# Designing a minibinder against a DUF1330 protein

A phenylalanine on one of the target's strands was the most distinctive residue of this site, an aromatic ring neighboring the methionines of a helix, with charged side chains around the edges. The target was a bacterial DUF1330 domain-containing protein, and the starting design was an 89-residue minibinder that met it with two helices. All structures and effects on binding described here were computed, and none was tested experimentally.

Target sequence: MTAYCLFQNLDITDMDKMQEYATTVEPITHAFKGHYVTKAGEVDVKEGDWAPTFPVIIKFPSMAAAQAWYASDEYAPLKALRQSAGSFSAVFIEGNTE

Starting binder: SEEALRRGLRAVAKLERKAIRINMRVLYDGLDIVWDGRDAALALTSSEEERARIRRRYARIARRVINFMKRIWRRVKAAIDEIRRRVRQ

The predicted pose of the binder on its target:
């Protein structure tokens, strides 16, 4: 079963750190077999008040792969860098059986 | 008035969020080109020594992209801050 990691970038208080994170994280994501579905795509809100500054969605081949990435020694310093750049919401969503 | 100030500050905040998203989108699009170039170069060799050189080369190119986007953001942020100051006056 695939997994989708939905990141909502809510407040960005340090753009230098955010840009640094964006540049350095992608090779690590790829190393764990993650694929970017959208990066800062425009959001057109149809219902509700969901309104991130920008979204990022990453697809992994499994929930286990997504969890391994998120918990990895490789990602840990990047997670800290991102978290110091602003506020975020992150959810991992199980995809359909393929 | 208090209402006009609140409306103005909300408008500036909305402008800033849009500017952040667009700046990040341009950065992401630029990086996609860099990674695509790296992958194309990697496909042309099986030597681990050459692959390491290719990865280092494209990491340097990615650094140039981010440094350019940092300069652009500083100019955009300064313009937004000026608008905010005018709203508060």
């Amino acid at each position: 079963m695939t997994a989708y990691c939905l990141f909502q970038n809510l407040d960005i208080t340090d753009m230098d750190k955010m840009q640094e994170y964006a540049t350095t994280v992608e090779p690590i994501t790829h190393a764990f077999k993650g694929h970017y579905v959208t990066k800062a795509g425009e959001v057109d809100v149809k219902e509700g008040d969901w309104a991130p500054t920008f979204p990022v969605i990453i697809k992994f081949p499994s929930m286990a792969a997504a969890q391994a990435w998120y918990a990895s020694d490789e990602y840990a310093p990047l997670k800290a860098l991102r978290q110091s750049a602003g506020s975020f919401s992150a959810v991992f969503i199980e995809g359909n059986t393929e | 008035s208090e209402e006009a100030l609140r409306r103005g500050l909300r408008a500036v905040a909305k402008l800033e969020r849009k500017a952040i998203r667009i700046n990040m989108r341009v950065l992401y699009d630029g990086l996609d080109i860099v990674w695509d170039g790296r992958d194309a170069a990697l496909a042309l060799t099986s030597s681990e020594e050459e692959r390491a050189r290719i990865r280092r080369r494209y990491a340097r190119i990615a650094r140039r992209v981010i440094n350019f986007m940092k300069r652009i953001w500083r100019r955009v942020k300064a313009a937004i801050d000026e608008i905010r100051r005018r709203v508060r006056q």

Every substitution was made in the binder, and each mutant was compared with the reference, the best design up to that point.

## p.Arg63Asp

Against the reference, p.Arg63Asp was predicted to leave binding about unchanged. Arg63, on the binder's second helix, had formed a salt bridge with target Glu20, whereas aspartate found no lasting partner. Binder Ile66 and Lys70 also lost some packing, while Leu27 gained target Thr23. The salt bridge appeared dispensable, but the starting design remained the reference.

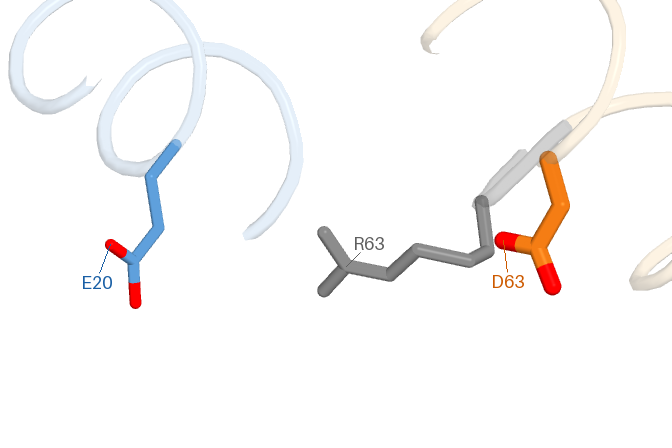
The p.Arg63Asp substitution beside target Glu20, with the old side chain in gray, the new one in orange and target residues in blue. Each close-up shows one of several predicted models, with close polar atoms joined by dashes; the description keeps to bonds found in a majority of the models.

## p.Met24Lys

With p.Met24Lys, the target was expected to be held far more weakly. Met24, on the first helix, had nestled against target Met15, Met18 and Phe54, and the lysine mutant could not be placed reliably on the target. Lysine is similarly flexible, but burying its charge among nonpolar side chains was probably too costly.

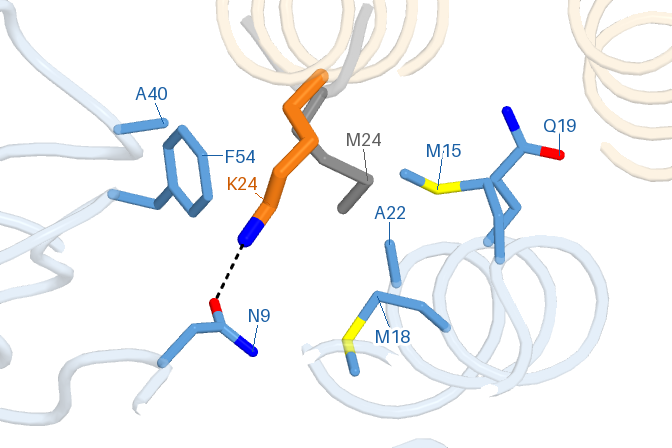
The p.Met24Lys substitution with target Met15, Met18 and Phe54.

## p.Asn23Leu + p.Lys70His

The thing to know about p.Asn23Leu + p.Lys70His was that it left the predicted interaction much as it was. Binder Asn23 had touched target Met15 and hydrogen-bonded to Gln19, while leucine only grazed Met15. On the second helix, histidine traded Lys70's salt bridge with target Glu20 for hydrogen bonds to Asp16 and Gln19. Gains and losses may have canceled, and the pair was not kept.

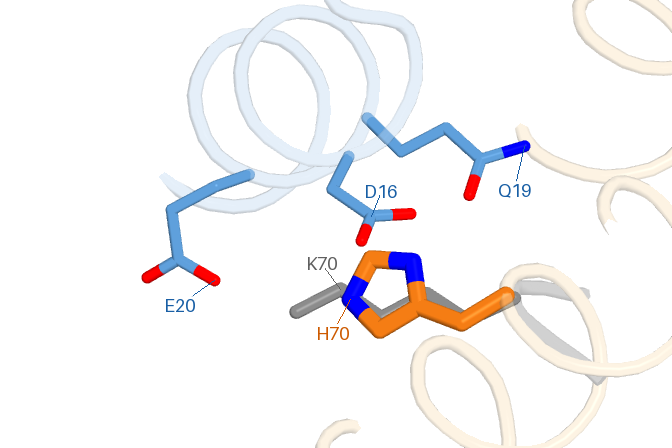
The p.Lys70His substitution with target Asp16, Gln19 and Glu20.

## p.Leu27Met + p.Lys70Tyr

Relative to the reference, p.Leu27Met + p.Lys70Tyr was predicted to make a far poorer binder. Binder Leu27 had rested against target Gln19, and Lys70 against Asp16 and Glu20. The mutant had no trustworthy bound arrangement, so there were no new contacts to explain the drop, and neither substitution could be singled out.

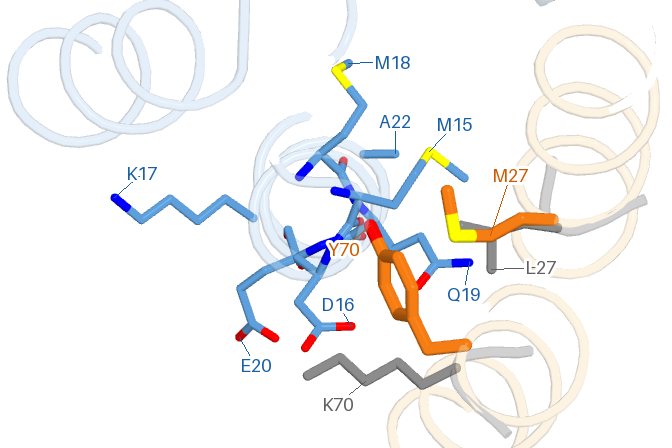
The p.Leu27Met + p.Lys70Tyr mutant laid onto the earlier design's pose, near target Asp16, Gln19 and Glu20.

## p.Trp35Asn + p.Lys70His

Had p.Trp35Asn + p.Lys70His been adopted, the modeled hold on the target would have weakened. Trp35, on the first helix, had covered target Pro27, but asparagine made no stable contact. His70 hydrogen-bonded to target Gln19, and binder Arg63 and Ile66 lost their contacts. Since His70 had been tolerated in another pairing, suspicion fell on losing the broad tryptophan ring, though that change was not isolated.

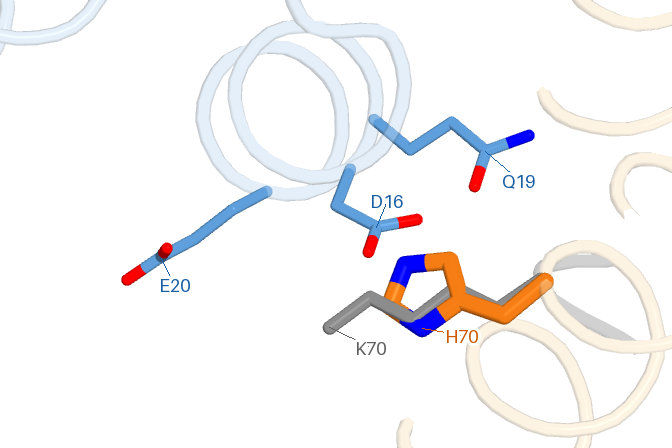
The p.Lys70His substitution in this mutant, with target Asp16, Gln19 and Glu20.

## p.Asn23Ala + p.Arg56Ala

The computed effect of p.Asn23Ala + p.Arg56Ala was a stronger interaction, and this mutant became the reference. Ala23 gave up asparagine's hydrogen bond and only brushed target Met15 and Gln19. Binder position 56 had no persistent target contact before or after. The contacts did not explain the gain. Alanine favors helices and may have steadied the binder, but the credit belonged to the pair.

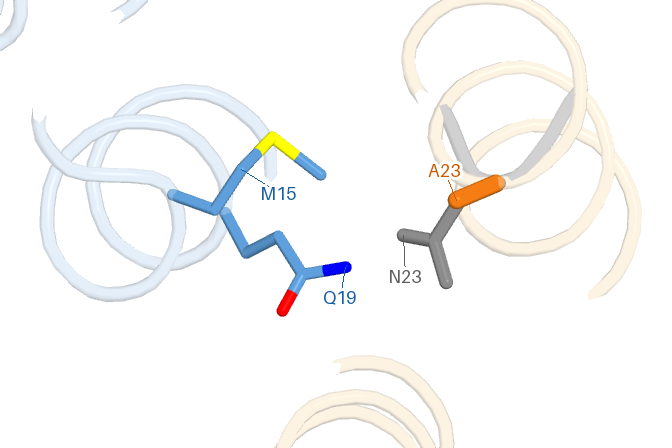
The p.Asn23Ala substitution with target Met15 and Gln19.

## p.Tyr28Arg

Against the new reference, p.Tyr28Arg was predicted to leave a much poorer binder. Tyr28, on the first helix, had lain against target Ala22, Lys39 and Ala40, and with arginine the complex could not be modeled with confidence. A ring suits such small nonpolar groups and a lysine's hydrocarbon stem, whereas a positive charge may have been unwelcome beside Lys39.

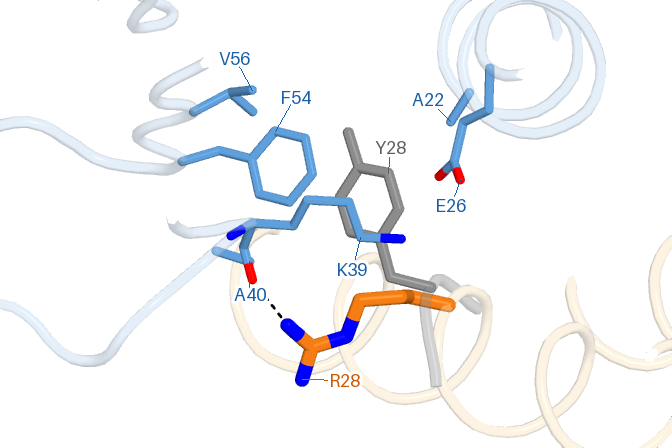
The p.Tyr28Arg substitution with target Ala22, Lys39 and Ala40.

## p.Ile66Leu

With p.Ile66Leu, the target was expected to be held more tightly, and the substitution was carried forward into the reference. On the second helix, leucine kept isoleucine's packing against target Gln19 and Glu20 and also reached Thr23. Binder Trp35 gained contact with target Pro27 as well. Leucine branches farther from the backbone, which probably suited both this surface and the binder's own helix.

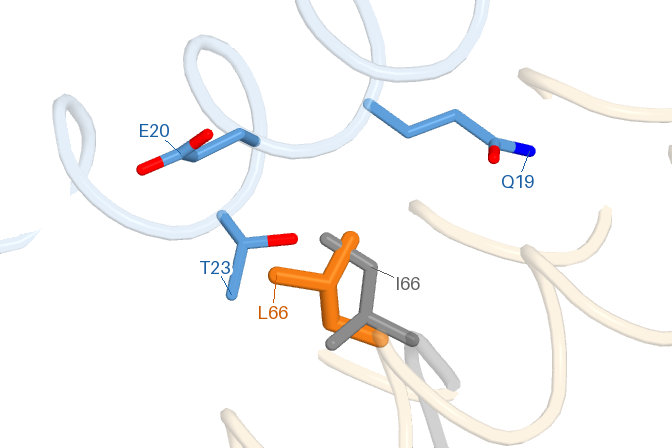
The p.Ile66Leu substitution with target Gln19, Glu20 and Thr23.

## p.Ala62Tyr

The thing to know about p.Ala62Tyr was that it weakened the predicted interaction. Ala62, on the second helix, had only skimmed target Thr23, and the much larger tyrosine did no more. The extra bulk bought no packing, although the contacts gave no clear reason for the loss.

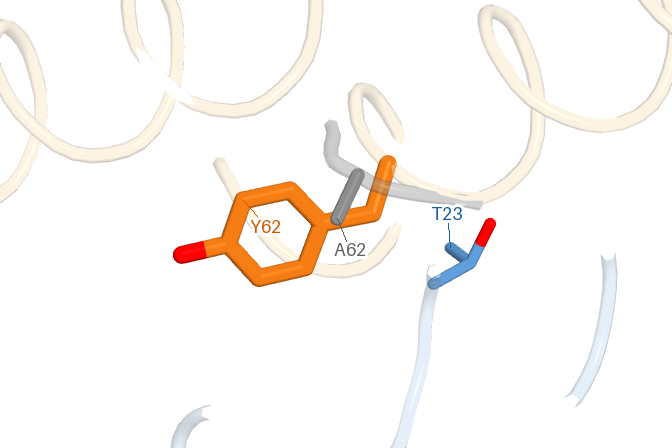
The p.Ala62Tyr substitution beside target Thr23.

## p.Met69Ile

Compared with the reference, p.Met69Ile was predicted to leave an essentially unchanged binder. Both methionine and isoleucine made only glancing contact with target Gln19 from the second helix. This fringe position seemed to accept either nonpolar shape, and Met69 stayed.

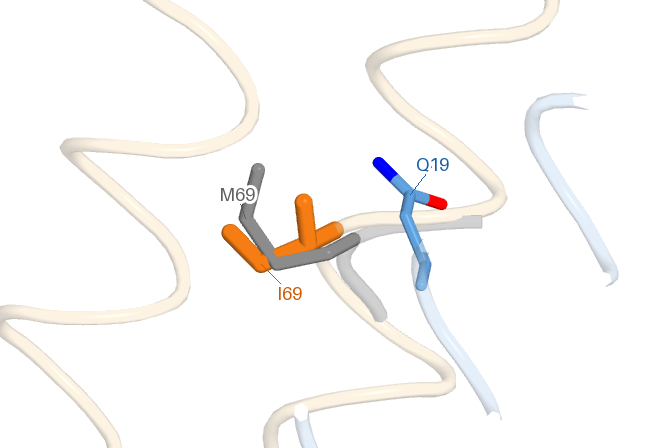
The p.Met69Ile substitution beside target Gln19.

## p.Arg21Leu

Adopting p.Arg21Leu would have loosened the modeled hold on the target. Arg21, on the first helix, had hydrogen-bonded to the backbone of target Ala40 and lain along Ala40, Glu42 and Phe54. Leucine retained only Phe54. Binder Arg17 and Ile20 also lost target Thr53, and Met24 lost Phe54. Arginine's long stem and polar tip apparently tied this stretch of helix to the target's loop.

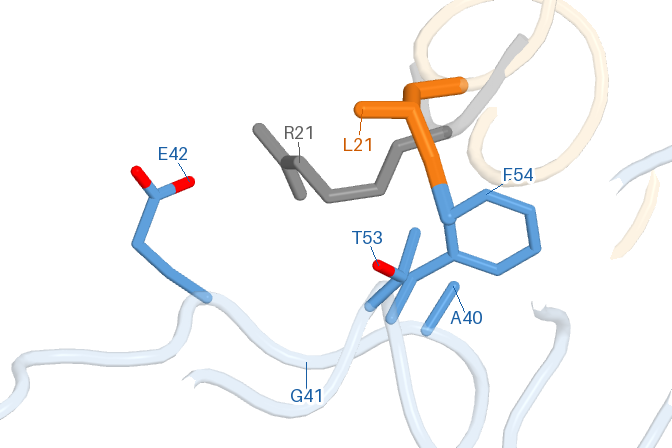
The p.Arg21Leu substitution with target Ala40, Glu42, Thr53 and Phe54.

## p.Tyr28Trp

In the models, p.Tyr28Trp weakened the interaction with the target. Binder Tyr28 by then touched target Val56 as well as Ala22, Lys39 and Ala40. Tryptophan kept all of these, reached Phe54 and hydrogen-bonded to Glu26. The added contacts did not account for the decline, and the larger ring may simply have fitted less comfortably.

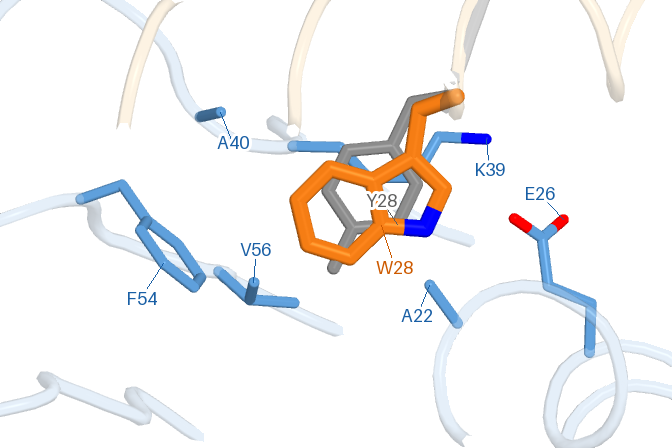
The p.Tyr28Trp substitution with target Ala22, Glu26, Lys39, Ala40, Phe54 and Val56.

## p.Arg25Gln

Against the reference, p.Arg25Gln was predicted to make little difference. Arg25, on the first helix, had leaned on target Ala40, while glutamine lightly touched Lys39, Ala40 and Gly41. Unlike Arg21, this arginine had no hydrogen bond to the loop to lose, which may explain the tolerance. The reference stood.

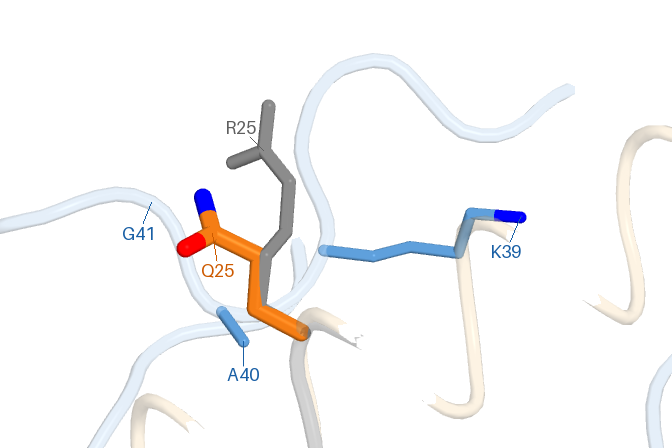
The p.Arg25Gln substitution with target Lys39, Ala40 and Gly41.

## p.Met24Trp + p.Lys70Ile

With p.Met24Trp + p.Lys70Ile, the target was expected to be held more weakly. Trp24 kept methionine's partners and spread onto target Gln19, Ala22 and Ala40, while Ile70 touched Asp16 as lysine had. Binder Arg21 gained a salt bridge with target Glu42 but lost its packing against Ala40, and Arg17 and Ile20 lost Thr53. The large ring may have displaced the first helix, though Ile70 could also have contributed.

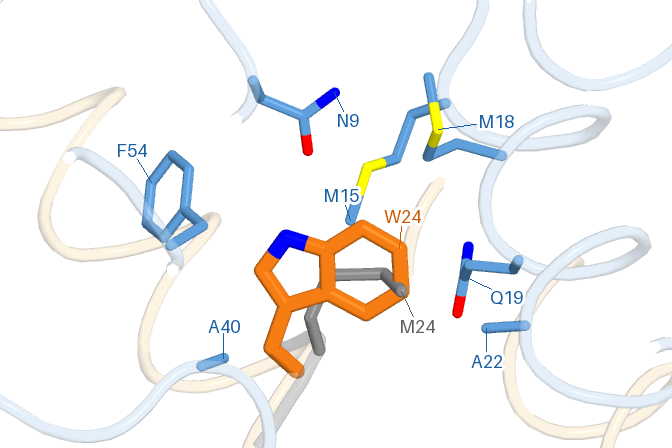
The p.Met24Trp substitution with target Met15, Met18, Gln19, Ala22, Ala40 and Phe54.

## p.Arg38Ile + p.Lys70Arg

The thing to know about p.Arg38Ile + p.Lys70Arg was that it left the computed interaction roughly alone. On the first helix, isoleucine gave up Arg38's hydrogen bond to target His30. Arg70 kept lysine's packing against target Asp16, hydrogen-bonded to its backbone and formed salt bridges with Asp16 and Glu20. The changes may have offset each other, or both may have mattered little. Neither was retained.

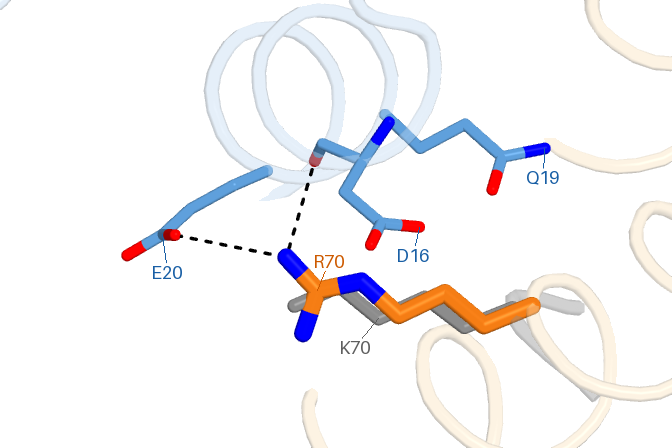
The p.Lys70Arg substitution with target Asp16, Gln19 and Glu20.

## p.Met24Phe

Relative to the reference, p.Met24Phe was predicted to leave a poorer binder. Phenylalanine kept target Met15, Met18 and Phe54 and added Ile12, Gln19 and Ala22. However, binder Ile20 lost Ile12 and Phe54, and Arg17 lost Thr53. As suspected with tryptophan, a rigid ring seemed to gain contacts at its neighbors' expense where flexible methionine had fitted among them.

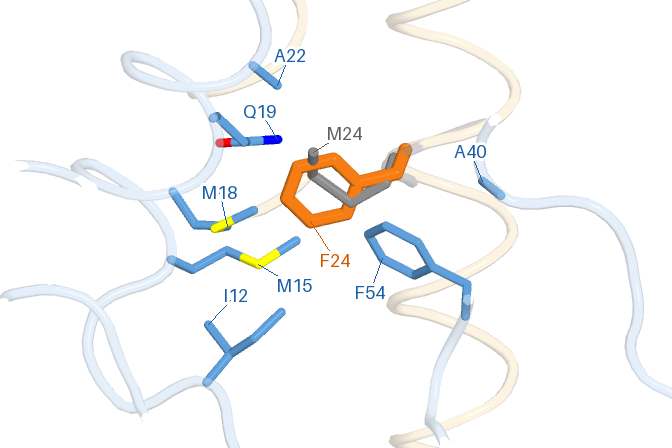
The p.Met24Phe substitution with target Ile12, Met15, Met18, Gln19, Ala22 and Phe54.

## p.Tyr28Lys

Had p.Tyr28Lys been adopted, the predicted hold on the target would have been far weaker. In place of tyrosine's seat against target Ala22, Lys39, Ala40 and Val56, lysine yielded no dependable bound model. This echoed the arginine mutant and suggested that a flexible, positive side chain could not replace the ring.

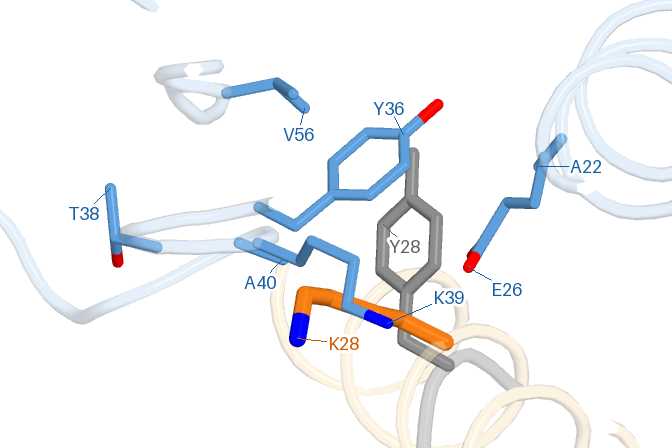
The p.Tyr28Lys mutant laid onto the earlier design's pose, near target Ala22, Lys39, Ala40 and Val56.

## What the target wanted

The best design combined p.Asn23Ala + p.Arg56Ala + p.Ile66Leu. It was predicted to bind far better than the starting design, with a confidently modeled interface.

Final binder: SEEALRRGLRAVAKLERKAIRIAMRVLYDGLDIVWDGRDAALALTSSEEERARIRARYARIARRVLNFMKRIWRRVKAAIDEIRRRVRQ

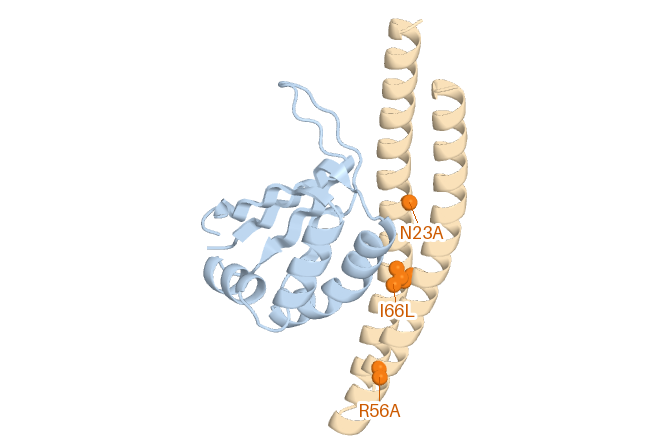
The final complex, with the target in pale blue, the binder in pale orange and side chains differing from the start as orange spheres.

The predictions favored an interface carried by the binder's first helix. It needed flexible, nonpolar Met24 against target Met15, Met18 and Phe54, the ring of Tyr28 over Ala22, Lys39, Ala40 and Val56, and the long reach of Arg21 to the Ala40 backbone. Binder Ile20, never varied, extended the nonpolar patch, and Trp35 near target Pro27 looked worth keeping, on less direct evidence.

On the second helix, the models preferred leucine at binder position 66, against target Gln19, Glu20 and Thr23. Alanines at binder positions 23 and 56 were favored as a pair, while positions 25, 63 and 69 tolerated the alternatives tried, and extra salt bridges to target Asp16 and Glu20 came with no clear advantage.

Above all, the predictions argued against lysine at binder position 24 and against either positive residue tried at 28. They also disfavored rings at 24 and 62, a larger ring at 28, leucine at 21 and the pairing of Met27 with Tyr70. A good fit appeared to matter more to this target than additional contacts.